Scientist: The surface to cover is a sheet face on small ribosomal subunit protein bS6 from Chloroflexota, along with its edge strand and a neighbouring helix.

The target is: MHNYELVYILQADLDEATLAATVDSIETLIKNSKGEIVKVDRWGKRHLAYPIRKMNEGYYVFISLQLNPNEVANIKRSLGYNEQVLRYLVVRVD

The starting 72-residue minibinder is: MSKRERRALRLIELLAPQLPQGFSIEKLGGGRVRVEFDFPNLDEEARKRRNKIARRYAKEREPEIVRILEEQ

Co-folded model of the target and the binder:
């Protein structure tokens, strides 16, 4: 188990139900990968430093978590297939 | 927003202009980092080619990545 930080950016134009379901599905993905969520901080809508899919805003979520390094590939793969996710970053901090 | 959160924000904004969807950063110790990029919709050969380009892009920015990670 190591300490990771995940930031992901969702489409800003999601309705509230889809947004909540997406956030929940990502937390469930972490738990199903035997990860331990330490903190979730929804930064909310932010102006993007550059347009993505012609959008100028995104919905940012930060998660601090503990995860086995051999699960990182699965987490990244699942985030990559999520249509609602514009971008993600996984940082191993220890 | 905590210092860790600002760091993460700076990192995703630093690298995302050149990247498709996602990436990971790992501290290796000794002031080094490893950056990996994900291209889930490409076959393995195309992924290797795109990863080589992305790694060069990240290498050019490595001093800034290290600085951001070490500002704590």
């Amino acid at each position: 188990m190591h300490n990771y930080e995940l930031v992901y950016i969702l489409q800003a134009d999601l309705d509230e139900a889809t947004l909540a379901a997406t956030v929940d599905s990502i937390e469930t993905l972490i738990k199903n990968s035997k990860g331990e969520i330490v903190k979730v901080d929804r930064w909310g809508k932010r102006h993007l430093a550059y347009p993505i899919r012609k959008m100028n805003e995104g919905y940012y979520v930060f998660i601090s978590l503990q995860l086995n390094p051999n699960e990182v590939a699965n987490i990244k793969r699942s985030l990559g297939y999520n249509e609602q996710v514009l971008r993600y970053l996984v940082v191993r901090v220890d | 927003m905590s210092k860790r959160e600002r760091r993460a924000l700076r990192l995703i904004e630093l690298l995302a202009p050149q990247l498709p969807q996602g990436f990971s950063i790992e501290k290796l110790g000794g002031g080094r980092v490893r950056v990996e990029f994900d291209f889930p919709n490409l076959d393995e050969e195309a992924r290797k080619r795109r990863n080589k380009i992305a790694r060069r892009y990240a290498k050019e920015r490595e001093p800034e990545i290290v600085r951001i990670l070490e500002e704590q």

How do they meet?

Colleague: The binder's first helix lies across the sheet, near target W43, F62 and L89. Its first strand pairs with the backbone of target Y88, V90 and R92, while its second strand reaches K76 on the target helix. All structures and outcomes here are computed, and none is confirmed by experiment. Each trial mutates the best binder so far, the template.

Scientist: What do R4->K, R7->Y and E26->W do?

Colleague: The variant is predicted to bind more weakly. In the binder's helix, K4 keeps a salt bridge to target E5, but Y7 replaces another with a hydrogen bond. On its strand, W26 rests against target R92 without the glutamate's opposite charge. Losing two charge pairs may outweigh the added aromatic packing.

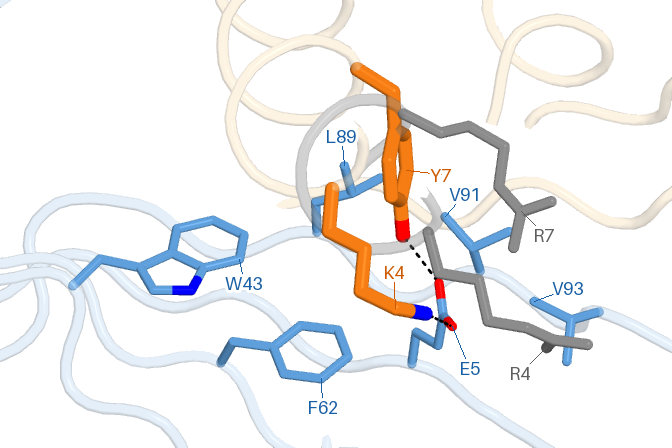
R4->K and R7->Y, old side chains gray and new ones orange, with target residues including E5, F62 and V91 in blue. Throughout, dashed lines are the polar contacts of just the one model drawn; only those that persist from model to model count as bonds in the text.

Scientist: And E5->Y, I12->T and L19->V?

Colleague: Weaker binding is predicted. Binder Y5 hydrogen-bonds to target K39 and D41 but gives up the K39 salt bridge. Binder I12 sits against target V7, I9 and L89, which the smaller, polar threonine only grazes. A backbone hydrogen bond from binder V19 to target R87 apparently cannot compensate.

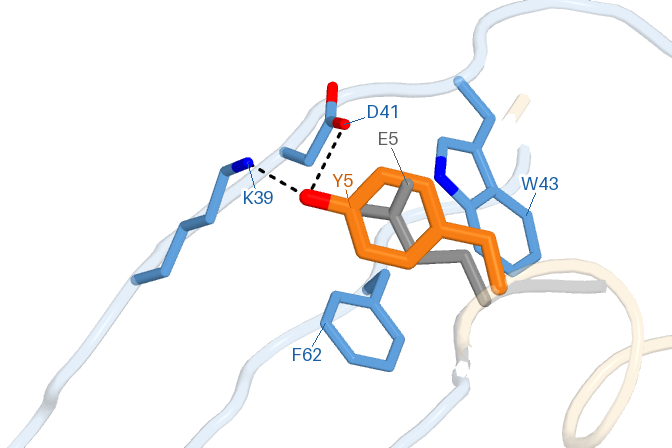
E5->Y beside target K39, D41, W43 and F62.

Scientist: What about I12->Q with S24->G?

Colleague: This pair is predicted to bind far more weakly. No reliable bound arrangement emerges, so there are no new contacts to read. Plausibly glutamine suits the hydrophobic patch poorly, while glycine loosens the strand and removes serine's hydrogen bond to target K76.

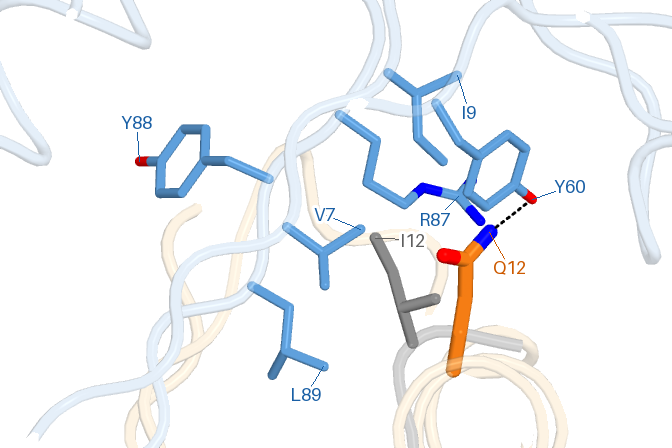
I12->Q among target V7, I9, Y88 and L89.

Scientist: How do E5->L, R7->K and I25->V fare?

Colleague: They weaken predicted binding. The helix loses salt bridges from position 5 to target K39 and from position 7 to target E5. Binder V25 preserves the strand pairing but, one carbon shorter, loses the packing against target L89 and V91. Any of these losses could matter.

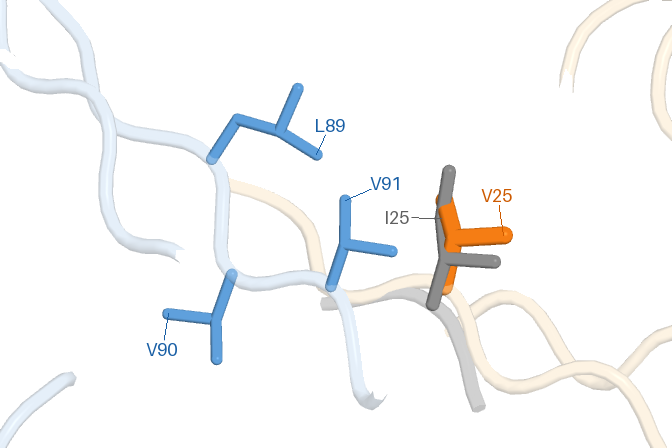
I25->V opposite target L89, V90 and V91.

Scientist: Suppose the mutations are R4->H, E5->T and E36->D.

Colleague: The binder is expected to hold more weakly. Each removes a salt bridge, to target E5, K39 and K76 respectively. Binder H4 offers a hydrogen bond instead, and D36, though still acidic, seems too short to reach its partner well.

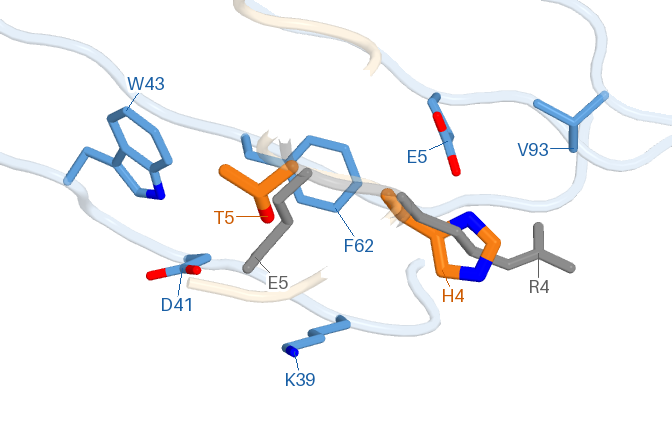
E5->T and R4->H near target E5, K39, W43 and F62.

Scientist: What happens with D38->E and N41->H?

Colleague: This design is predicted to bind more tightly and becomes the template. On the binder's second strand, the longer E38 trades a hydrogen bond to target Y88 for a salt bridge to target R77. In the following loop, H41 settles against target Y81, which asparagine only brushes. Either could supply the gain.

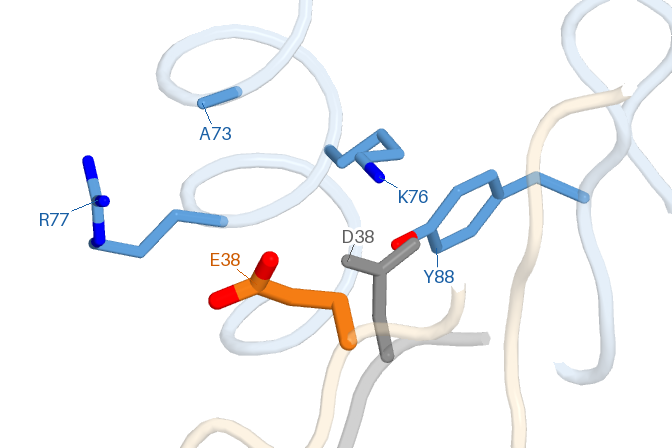
D38->E with target K76, R77 and Y88.

Scientist: And I12->M, L19->P and E71->A?

Colleague: Much weaker binding is predicted, which the contacts explain poorly. Binder M12 touches the same residues as isoleucine, P19 stays marginal, and A71 has no lasting contact. Perhaps flexible methionine fits the sheet less well than a branched side chain.

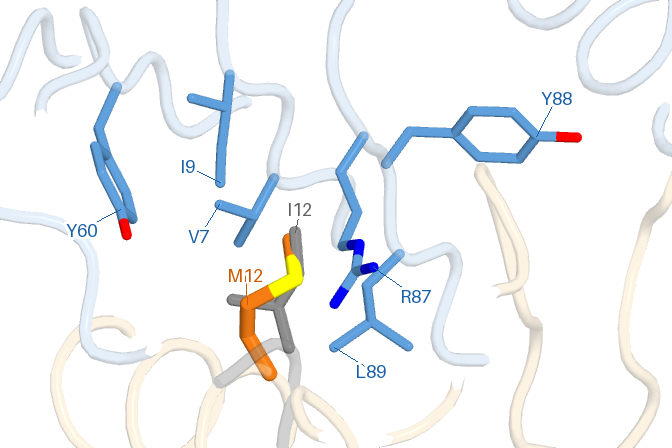
I12->M among target V7, I9, R87 and L89.

Scientist: What does Q18->I do alone?

Colleague: It is predicted to bind more weakly. Neither side chain at this loop position holds a target contact. Binder A16 loses its backbone hydrogen bond to target R87, suggesting an indirect effect on loop shape.

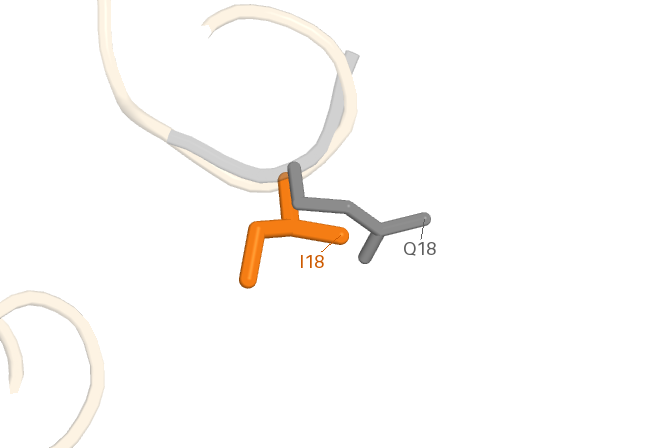
Q18->I, with no target residue close enough to draw.

Scientist: How about E13->A and I25->T?

Colleague: Predicted binding weakens sharply. Binder E13 only skims the target, and alanine makes no lasting contact. Binder T25 keeps its backbone bonds but stops packing against target L89, as valine does. Binder E5 also loses its bridge to target K39, so the damage may extend beyond the strand.

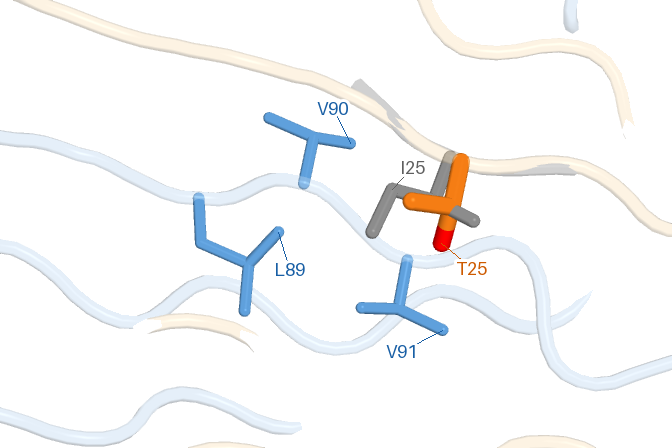
I25->T facing target L89, V90 and V91.

Scientist: What comes of A8->I, E13->R and Q21->A?

Colleague: Together they are predicted to bind more weakly. Binder I8 adds packing against target V7 and W43, and R13 reaches target A49. But at the start of the binder's strand, alanine cannot make glutamine's side-chain hydrogen bonds to the backbone of target L79 and V85, which may cost more.

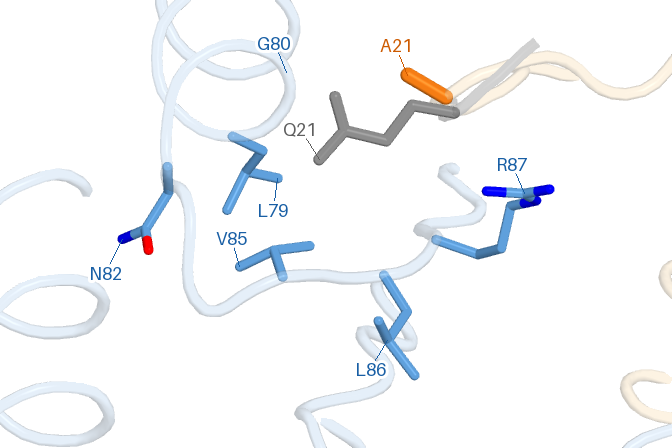
Q21->A near target L79, G80 and V85.

Scientist: And K27->R?

Colleague: Predicted binding is about the same, so the template stays. At this end of the strand lysine has no stable contact, and arginine only brushes target R92.

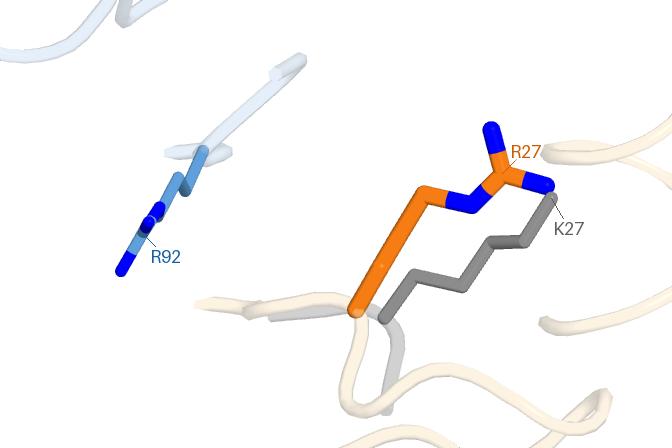
K27->R beside target R92.

Scientist: What if K27->R comes with K48->R?

Colleague: The prediction hardly moves, and neither is kept. Both preserve the charge, and neither position, including 48 on the second helix, engages the target here.

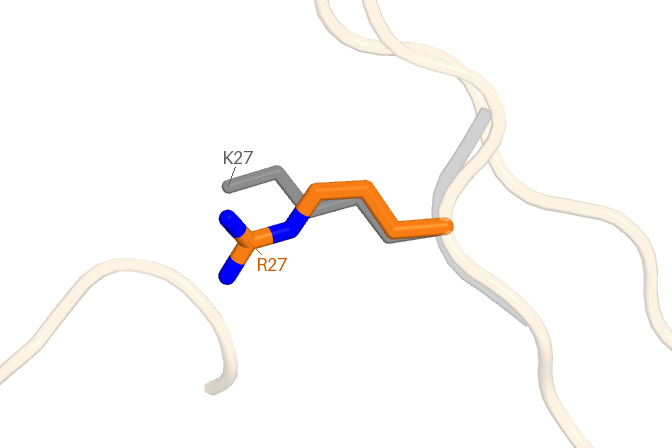
K27->R, with no target residue within drawing range.

Scientist: What about P20->A?

Colleague: Tighter binding is predicted, making this the template. Proline only grazes target R87, whereas the alanine's backbone hydrogen-bonds to it. Nearby, binder Q21 gains a bond to the backbone of target G80, and I25 packs against target V91, though some other packing is lost. Removing the ring may let the loop settle into the strand.

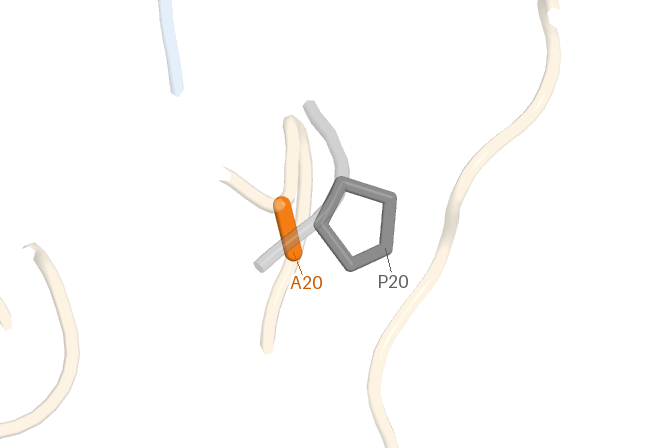
P20->A, with no target residue near enough to show.

Scientist: And L9->D?

Colleague: That variant is predicted to bind far more weakly. The helix's leucine lies against target W43, R46 and Y60. Aspartate forms a salt bridge with that arginine but abandons the packing, and binder E5 loses its bridge to target K39. A charge pair seems a poor substitute for covering aromatic rings.

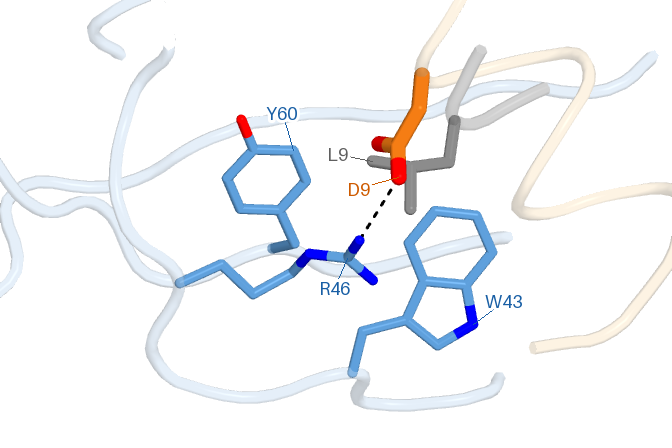
L9->D with target W43, R46 and Y60.

Scientist: How does Q18->I do alongside K27->P?

Colleague: The pair is predicted to bind more tightly, and both enter the template. Binder P27 packs against target R92 and makes a backbone hydrogen bond to it, where lysine scarcely reaches. Binder I18 just grazes target R87. Its earlier showing points to proline as the contributor, although the template has changed since.

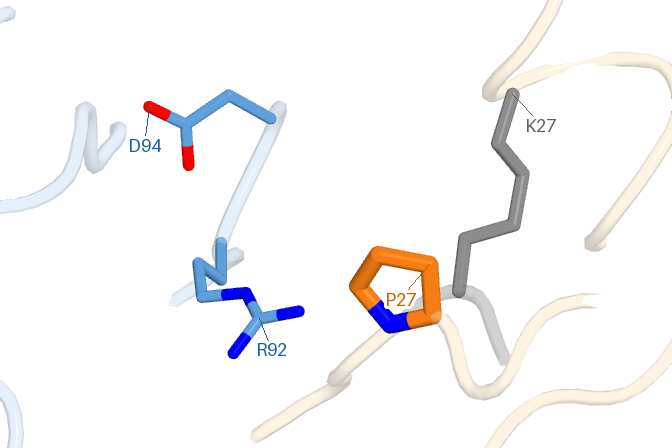
K27->P near target R92 and D94.

Scientist: What about A16->S with P27->K?

Colleague: Predicted binding is essentially unchanged, and the template stands. Binder S16 keeps the backbone bond to target R87 but loses packing against target Y50, while K27 gives up proline's hold on target R92. Binder R4 gains packing against target E5, but the contacts don't clearly explain the tie, which leaves proline's contribution uncertain.

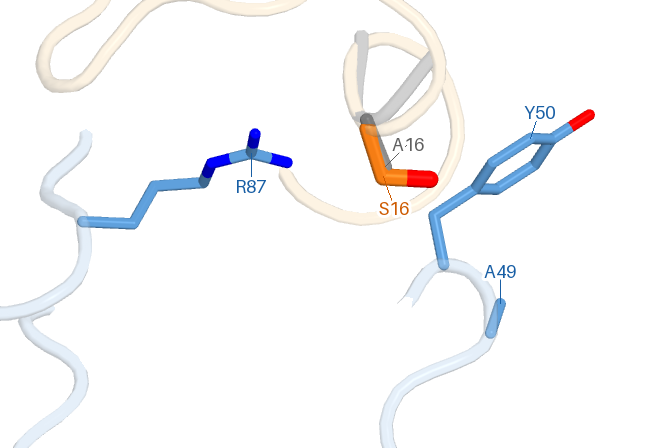
A16->S beside target A49, Y50 and R87.

Scientist: And R4->G, L19->P and S24->K?

Colleague: These tighten predicted binding and are carried forward. Binder K24 exchanges serine's hydrogen bond to target K76 for packing that extends to target V72, presumably through its long carbon chain. Binder positions 4 and 19 make only glancing contact before and after, but no mutation is isolated. Since P19 is tolerated here, I12->M looks the likelier cause of the earlier large loss.

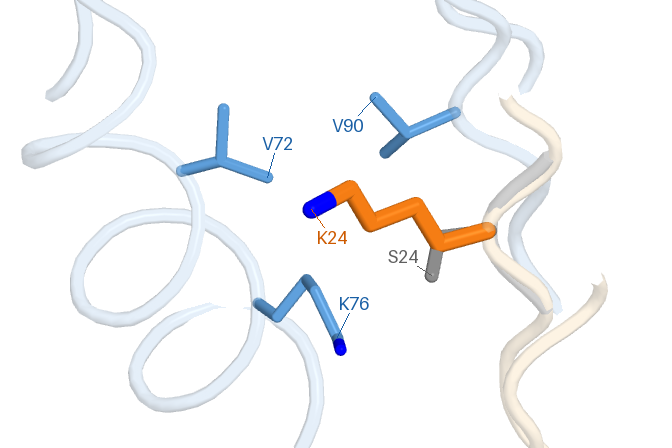
S24->K with target V72, K76 and V90.

Scientist: What does P17->I do?

Colleague: It is predicted to bind about as tightly and is not kept. Both loop residues rest against target Y50, which appears to accept either nonpolar shape.

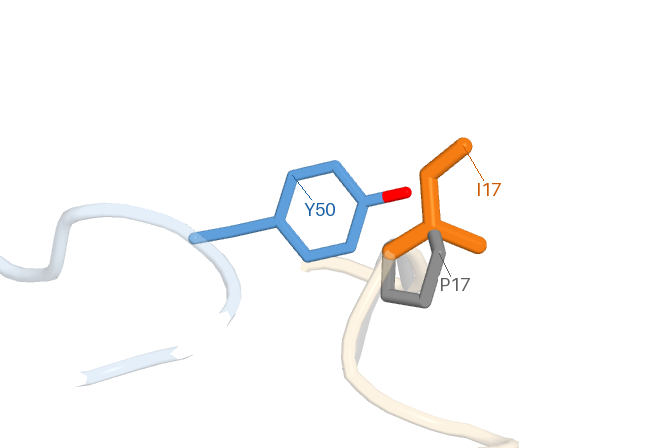
P17->I next to target Y50.

Scientist: Which design is best overall?

Colleague: The one carrying R4->G, Q18->I, L19->P, P20->A, S24->K, K27->P, D38->E and N41->H. It is predicted to bind far more tightly than the start, with a confidently modelled interface.

Its sequence is: MSKGERRALRLIELLAPIPAQGFKIEPLGGGRVRVEFEFPHLDEEARKRRNKIARRYAKEREPEIVRILEEQ

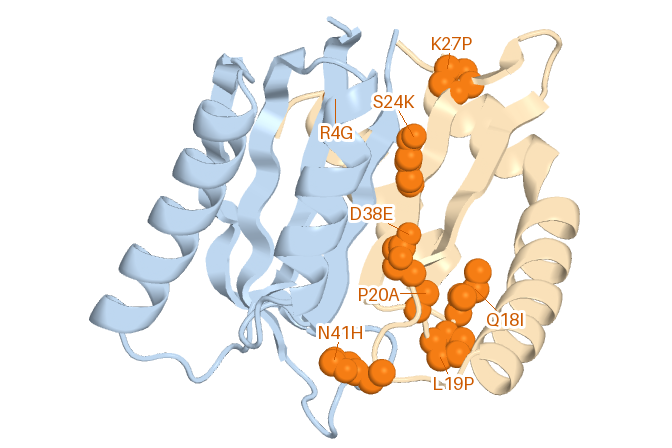
The final complex, target pale blue and binder pale orange, with side chains that differ from the start as orange spheres.

Scientist: So what does this target want from a binder?

Colleague: The predictions favor hydrophobic cover over the sheet: binder L9 against target W43, I12 against target V7, I9 and L89, and I25 against target L89 and V91. The evidence is clearest for L9, since the others change only alongside further mutations. Binder positions 21, 23 and 25 pair with the target's edge strand, with glutamine at 21 adding side-chain hydrogen bonding.

Around that core, the favored designs keep complementary charges: binder E5 with target K39, R7 with target E5, E26 with target R92, and long acidic side chains at 36 and 38 near target K76. They favor alanine over proline at binder position 20, and accommodate lysine at 24 and proline at 27. They argue against polar or shorter replacements in the hydrophobic core, and against stripping several salt bridges from its rim.